# Shaping a nanobody interface on a phosphopantetheine attachment site domain

The target is a phosphopantetheine attachment site domain protein from Micromonosporaceae, and its sequence may represent one domain of a larger protein.

Target sequence: MTTTTRTEIEIADWLTERVAYYLETPAEGVDRSAQLSDLGFDSVYAMTLSGDIEEWLNIEIDATVAWDHPTVLALAGYLHERLTGG

The binder is a nanobody (VHH) of 124 residues, with this starting sequence: DVQLVESGGGLVQPGGSLRLSCAYSGSLGSGFIIDWYRQAPGKERELVAGIVVSRSTSADSTNYADSVKGRFTISRDSAKNTVYLQMNSLKPEDTAVYYCNALTRVRGRVYHYWGQGTQVTVSS

Predicted complex (target, then binder):
């Protein structure tokens, strides 16, 4: 019997704080539905974020995940599905 | 260990065409980004076109700067480890050094590679 320990909301919150860290902005200022590129999140940060996610969740994901799911909310939904139904 | 070599630059008249090549040696892994940038004298380097090679999707995603949409096409030949930039309807303002750039992540580390550039001159 397995119990999921991370919710989509928890993942979105974590991603928001990581994005805020890279952008040097308060987490409250991160629009979770905006394209990451529109927030000023450059390609190196996006590639680095994919590595942070692998380390945090202990799963293998594509290096391009932040381009495949290019908002905090979309990425959180994808990661939650990977943890629960993938 | 990845090297990028651009070729195909030259002198062309307005309205002409060129195809740039970016050949990459070594392994970029299963997911990576190849971008073309350009830099004209006295101007900042700017993104021209990009191609995203995703392991999770079967088709490459492409993107273009507004100034080149409809005139330039980026494509990839995976068998030759080469990305192309087809440049049609060239204008004097396209004159620049064009750089190929690769971005990937392998075992948690981000790798960022630049070629040496190829000159494109559009002049009468």
């Amino acid at each position: 019997m397995t119990t999921t320990t991370r919710t989509e909301i928890e993942i979105a919150d974590w991603l928001t704080e990581r994005v805020a860290y890279y952008l040097e902005t308060p987490a409250e200022g991160v629009d979770r539905s905006a394209q990451l590129s529109d927030l000023g999140f450059d390609s190196v940060y996006a590639m680095t974020l994919s590595g942070d996610i692998e380390e945090w969740l202990n799963i293998e994901i594509d290096a391009t995940v932040a381009w495949d799911h290019p908002t905090v909310l979309a990425l959180a939904g994808y990661l939650h599905e990977r943890l629960t139904g993938g | 260990d990845v090297q990028l070599v651009e070729s195909g630059g030259g002198l062309v008249q307005p309205g002409g065409s060129l195809r740039l090549s970016c050949a990459y040696s070594g392994s970029l892994g299963s997911g990576f980004i190849i971008d073309w940038y350009r830099q004209a004298p006295g101007k900042e380097r700017e993104l021209v076109a990009g191609i995203v090679v995703s392991r999770s999707t079967s088709a490459d995603s492409t993107n273009y700067a507004d100034s080149v949409k409809g005139r330039f096409t980026i494509s990839r030949d995976s068998a030759k480890n080469t990305v192309y930039l087809q440049m049609n309807s060239l204008k004097p303002e396209d004159t620049a050094v064009y750089y190929c750039n690769a971005l990937t992540r392998v075992r948690g580390r981000v790798y960022h590679y630049w070629g040496q550039g190829t000159q494109v001159t559009v002049s009468s």

The site combines helical target residues (Ser43, Val44, Met47, Thr48, Ser50, Gly51, Glu54, Glu55, Trp67 and Asp68) with loop residues (Asp42 and Ile61 to Thr64). Numbering is sequential along each chain and follows no antibody scheme.

All structures and effects described here come from a structure prediction model, and real binding may differ. Each round is compared with the parent sequence, the best design up to that point.

## CDR3 and its neighbours along the Met47 helix

Round 1 combines Arg55Leu in CDR2 with Arg105Gly in CDR3, and predicted affinity falls sharply. In the parent sequence, Arg55 forms a salt bridge with target Asp62. Arg105 lies against target Met47, Ser50, Gly51 and Ala63, hydrogen-bonds to Ser50 and the Ile61 backbone, and pairs with Glu54. Neither replacement can supply these polar interactions, and the model cannot place the variant reliably.

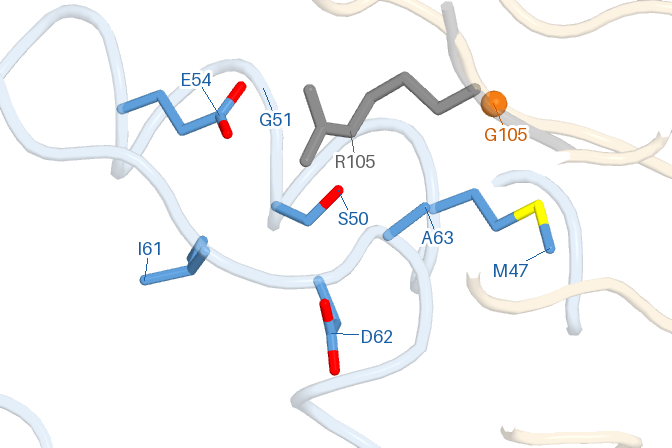
Arg105Gly beside target Met47, Ser50, Glu54 and Ile61, with the old side chain in gray, the new in orange and target residues in blue. Each close-up shows one of several predicted models, with close polar atoms joined by dashes; the text goes by what most predictions agree on, which may be fewer bonds.

With Ile33Arg in CDR1 and Arg105His, round 2 brings a large fall in predicted affinity. Ile33 offers a nonpolar surface to target Trp67, where arginine would introduce a charge. Histidine is shorter than Arg105 and mostly neutral, so it probably cannot keep the bridge to Glu54. No dependable complex emerges to test either idea.

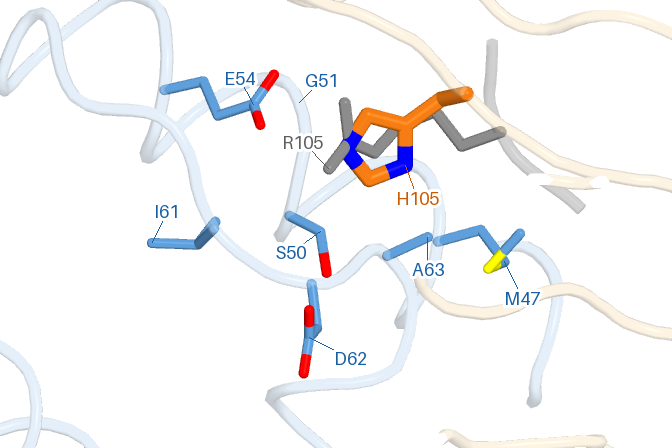
Arg105His with target Met47, Ser50, Glu54 and Ile61.

Predicted affinity rises in round 3, which introduces Ile33Val and Leu103Val. Val33 still rests on target Trp67, and Val103 in CDR3 keeps the leucine's contacts with target Ser43, Val44 and Met47. The smaller nonpolar side chains may fit more comfortably, although the unchanged partners do not explain the gain. Both valines enter the parent sequence.

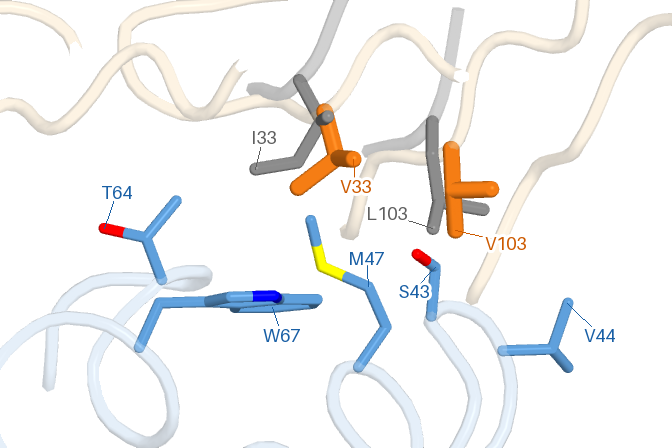
Leu103Val and Ile33Val among target Ser43, Val44, Met47 and Trp67.

Round 4 tests Asp35His in CDR1 with Arg105Lys, and predicted affinity falls steeply. Asp35 hydrogen-bonds to target Ser43 in the parent sequence, a role that a bulkier ring may not fill. Lysine preserves the charge at 105 but lacks arginine's flat guanidinium group, which can donate hydrogen bonds in several directions. The variant's position on the target is too uncertain to assign contacts.

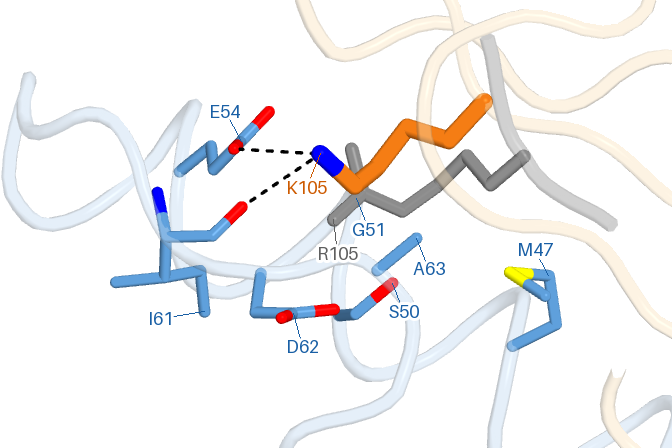
Arg105Lys near target Ser50, Glu54 and Ile61.

Arg55Ala and Arg105Val, in round 5, also produce a large fall in predicted affinity. Arg55 now lies against target Asp62, and alanine offers little to replace it. Valine at 105 could plausibly touch Met47 but cannot bond to Ser50, Glu54 or Ile61. Again the model finds no convincing binding arrangement.

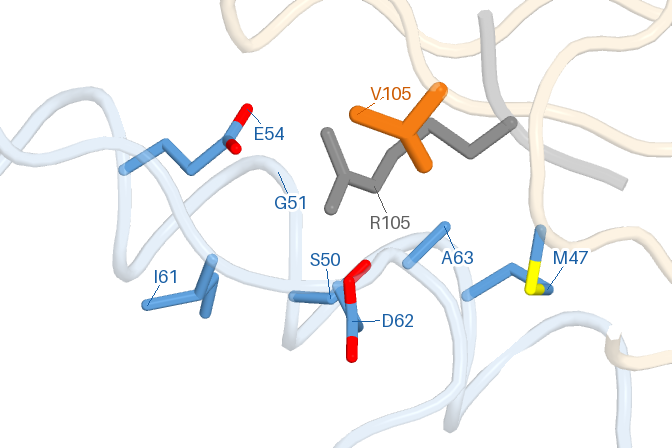
Arg105Val alongside target Met47, Ser50, Glu54 and Ala63.

In round 6, Thr104Met accompanies Arg105His, and predicted affinity falls far below that of the parent sequence. Thr104 only grazes target Met47, so the disruption of Arg105's network is the likelier cause, though the complex is too uncertain to inspect. The parent sequence remains that of round 3.

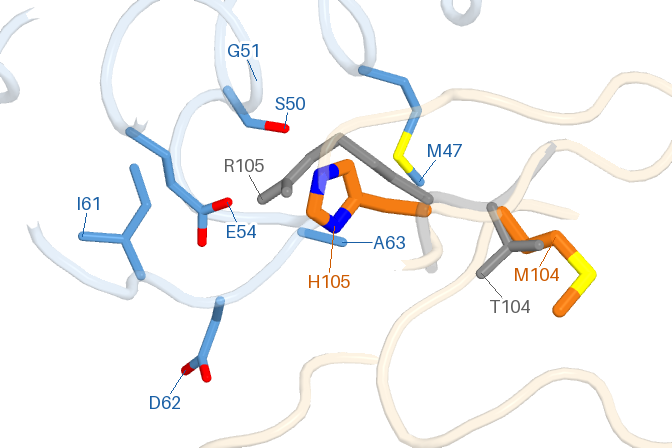
Arg105His and Thr104Met, overlaid on the earlier design's pose, with target Met47, Ser50 and Glu54.

## The acidic edges and Trp67

Round 7 introduces Thr57Arg in CDR2 and Gly108Arg in CDR3, and predicted affinity rises. Thr57 only brushes target Asp68, whereas Arg57 lies against it and forms a salt bridge. Gly108 has no lasting contact, but Arg108 reaches target Gly51 and Glu55 and forms salt bridges with Asp52 and Glu55. Binder Ser56 also gains a backbone hydrogen bond to Asp62. Long, positive side chains appear to suit these acidic edges, although their separate contributions are unknown. Both are carried forward.

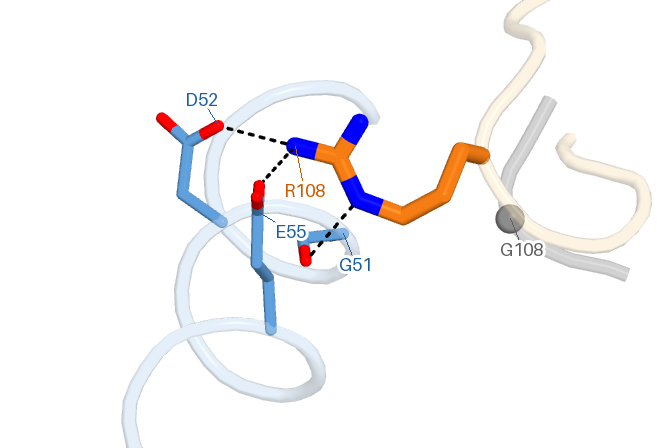
Gly108Arg facing target Gly51, Asp52 and Glu55.

Val33Thr with Arg108Lys leaves predicted affinity essentially unchanged in round 8. Threonine, similar to valine in shape, keeps the contact with target Trp67 and adds packing and a hydrogen bond to Ser43. Lys108 loses the arginine's salt bridges and only skims Glu55. A gain may offset a loss, or both may matter little, and the parent sequence is retained.

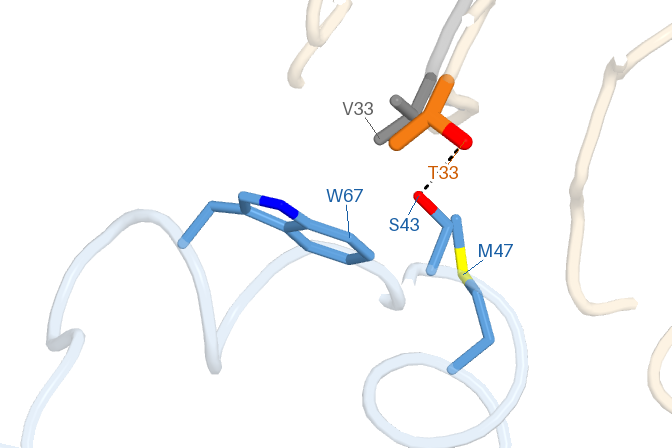
Val33Thr with target Ser43, Met47 and Trp67.

Round 9 places tyrosines through Val33Tyr and Ser56Tyr, and predicted affinity falls sharply. Tyr33 extends beyond target Trp67 to Ser43 and Met47. Tyr56 exchanges the serine's hydrogen bonds to Asp62 for packing against Asp68 and His69. Meanwhile, binder Val103 loses target Ser43 and Val44, and binder Val110 loses Thr48. The rings may gain local contacts at the cost of pushing CDR3 away from the helix.

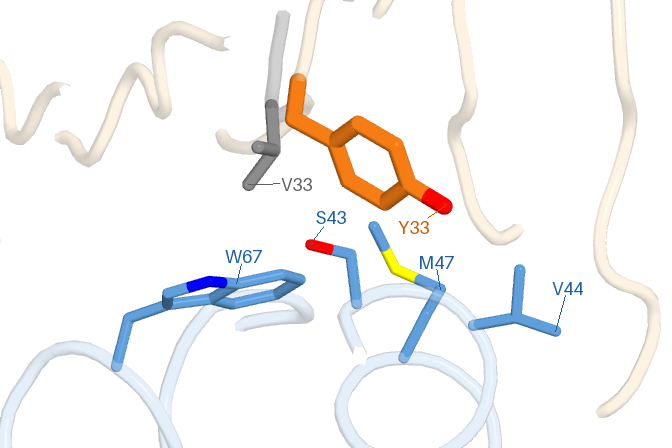
Val33Tyr among target Ser43, Val44, Met47 and Trp67.

A fall in predicted affinity follows Phe32Leu and Arg55Pro in round 10. Phe32, in CDR1, lightly touches target Met47 and Thr64, and leucine retains only the touch on Thr64. Pro55 gives up the salt bridge to Asp62 and finds no other partner. The lost charge pair is a plausible cause, but proline may also constrain CDR2, and the leucine cannot be excluded.

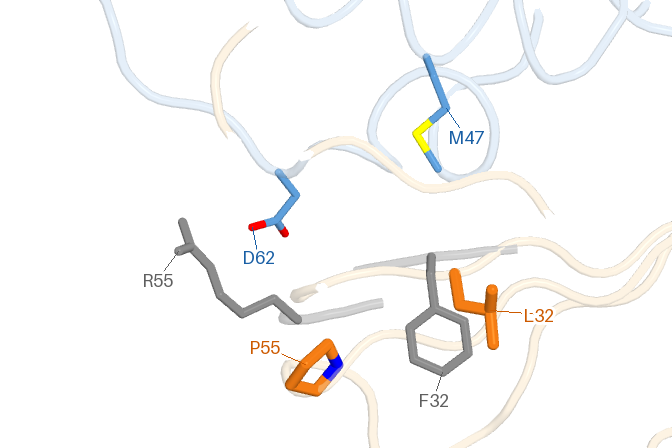
Arg55Pro and Phe32Leu with target Met47 and Asp62.

## Thr64, Val44 and the surrounding surface

Round 11 pairs Ser54Asn in CDR2 with His112Gln in CDR3, and predicted affinity rises. Asn54 keeps the serine's hydrogen bond to target Thr64, and Gln112 sits against target Val44 as histidine did. Binder Ser56 actually loses its hydrogen bonds to Asp62, so the contacts do not account for the improvement. Both mutations join the parent sequence.

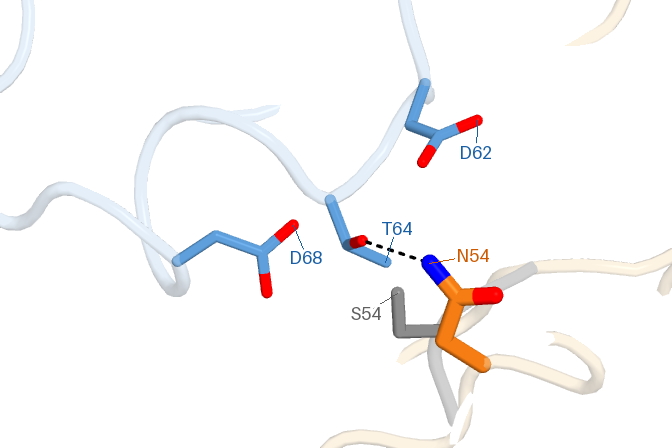
Ser54Asn beside target Asp62, Thr64 and Asp68.

When round 12 applies Asp35Ser and Arg57Gly, predicted affinity falls. The shorter Ser35 loses the hydrogen bond to target Ser43, and Gly57 loses the salt bridges that Arg57 now makes with Asp62 and Asp68. Binder Arg55 picks up bridges to target Glu60 and Asp62, apparently without making up the difference.

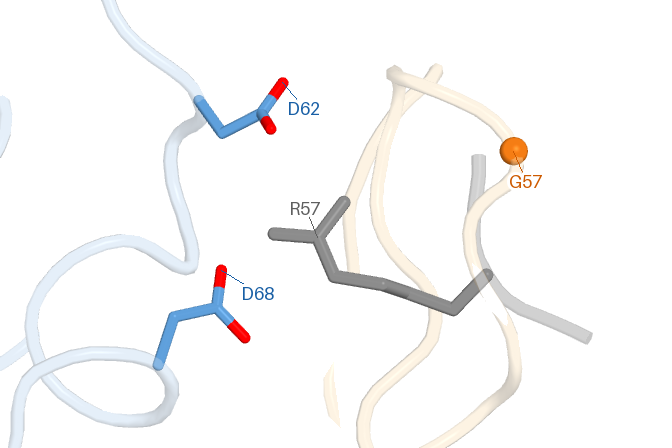
Arg57Gly near target Asp62 and Asp68.

Arg105Lys and Gln112Met, in round 13, give a steep fall in predicted affinity. Met112 preserves the contact with target Val44. Lys105 still pairs with Glu54 and touches Ser50 and Ala63, but loses the hydrogen bonds to Ser50 and Ile61 and the packing on Met47 and Gly51. Binder Arg108 also loses its bridge to Glu55. Together with round 4, this suggests that positive charge alone is insufficient at 105.

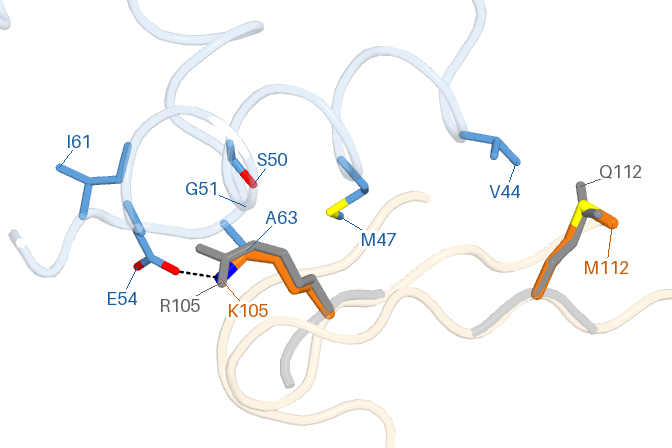
Arg105Lys and Gln112Met with target Val44, Met47, Ser50, Glu54 and Ile61.

Predicted affinity holds roughly steady in round 14, with Gly31Asn in CDR1 and Thr104Ser. Asn31 keeps glycine's faint contacts with target Met47 and Thr64, though not Ala63, and Ser104 grazes Met47 as threonine does. These peripheral positions seem to tolerate small polar residues, and the parent sequence stands.

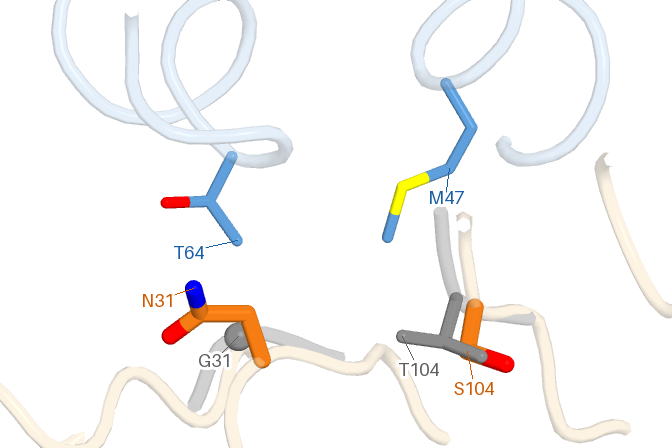
Gly31Asn and Thr104Ser near target Met47 and Thr64.

Round 15 enlarges side chains through Val52Met in CDR2 and Thr104Trp, and predicted affinity falls. Met52 meets the same target residues as valine, Thr64 and Trp67, while Trp104 still only skims Met47. The extra bulk finds no new partners and may strain the loops, but the contacts reveal no clear cause.

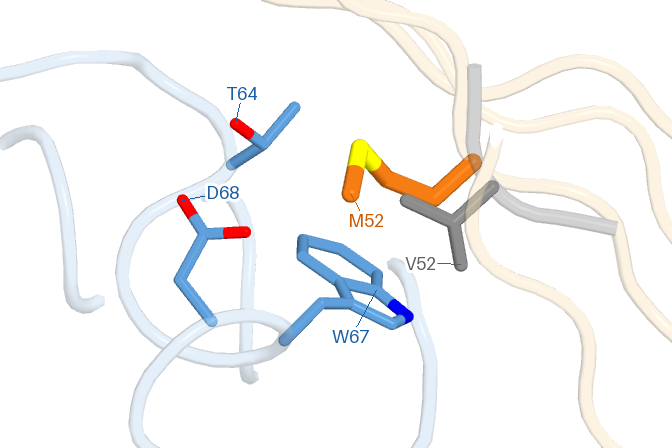
Val52Met with target Thr64, Trp67 and Asp68.

Asn54Ser and Ser58Lys make no appreciable difference to predicted affinity in round 16. The restored Ser54 keeps the hydrogen bond to target Thr64, packs against it and also bonds to Asp68, while neither residue at 58 engages the target consistently. Binder Ser56 gains a hydrogen bond to Asp62, and Arg108 one to the Gly51 backbone. Additional hydrogen bonds thus need not improve a prediction, and the parent sequence is kept.

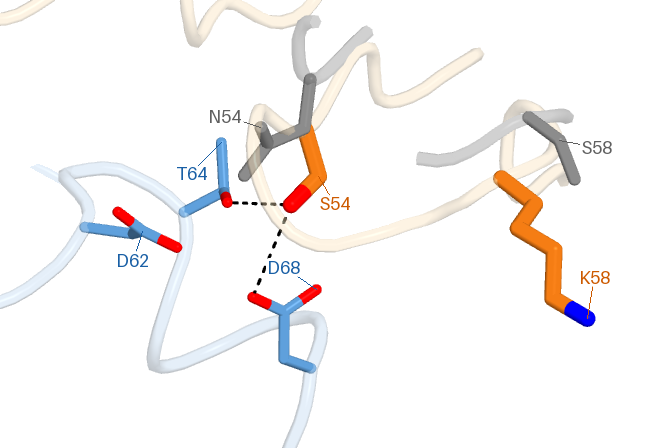
Asn54Ser and Ser58Lys beside target Asp62, Thr64 and Asp68.

Round 17 combines Phe32Leu with Arg105Ala, and predicted affinity falls. Leu32 again loses the light touch on target Met47, and Ala105 retains only Met47 from the arginine's network. Binder Val33 gains contact with Met47, while Arg108 switches its salt bridge from Glu55 to Glu54. This substitute pairing may explain why the fall is milder than in other rounds that replace Arg105.

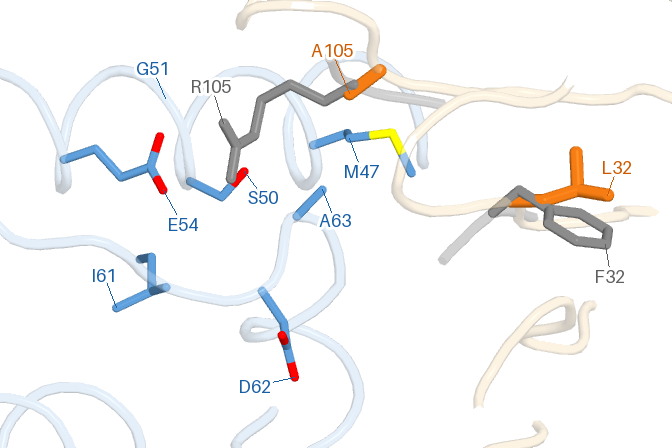
Arg105Ala and Phe32Leu with target Met47, Ser50, Glu54 and Ile61.

## The interface as a whole

The best design is that of round 11, carrying Ile33Val, Ser54Asn, Thr57Arg, Leu103Val, Gly108Arg and His112Gln. Its predicted affinity is far above that of the starting design, and its interface is modelled with confidence.

Final sequence: DVQLVESGGGLVQPGGSLRLSCAYSGSLGSGFVIDWYRQAPGKERELVAGIVVNRSRSADSTNYADSVKGRFTISRDSAKNTVYLQMNSLKPEDTAVYYCNAVTRVRRRVYQYWGQGTQVTVSS

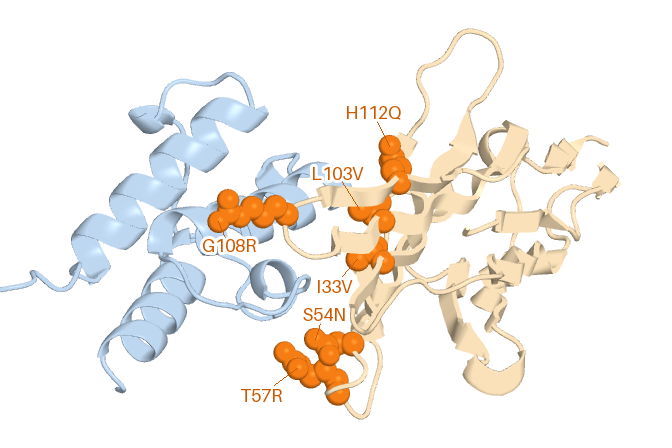
The final complex, with the target in pale blue, the binder in pale orange and side chains that differ from the start as orange spheres.

The predictions most consistently favor arginine at binder position 105, where one side chain combines packing on target Met47, hydrogen bonds to Ser50 and Ile61, and a salt bridge to Glu54. Every variant replacing it has lower predicted affinity, although each also carries a second mutation.

Around it, the predictions favor compact nonpolar residues: binder Val33 and Val52 against target Trp67, Val103 against Ser43, Val44 and Met47, and Val110 against Met47 and Thr48. Threonine also appears acceptable at 33. The favored polar contacts are binder Asp35 to target Ser43 and asparagine or serine at 54 to Thr64, with Gln112 resting on Val44. At the acidic edges, the predictions favor Arg57 toward Asp62 and Asp68, Arg108 toward Glu55, and keeping Arg55 nearby.

On this paired evidence, the changes to avoid are replacing Arg105, even with lysine, removing the CDR2 arginines, disturbing Asp35, and adding bulk at 33, 52, 56 or 104.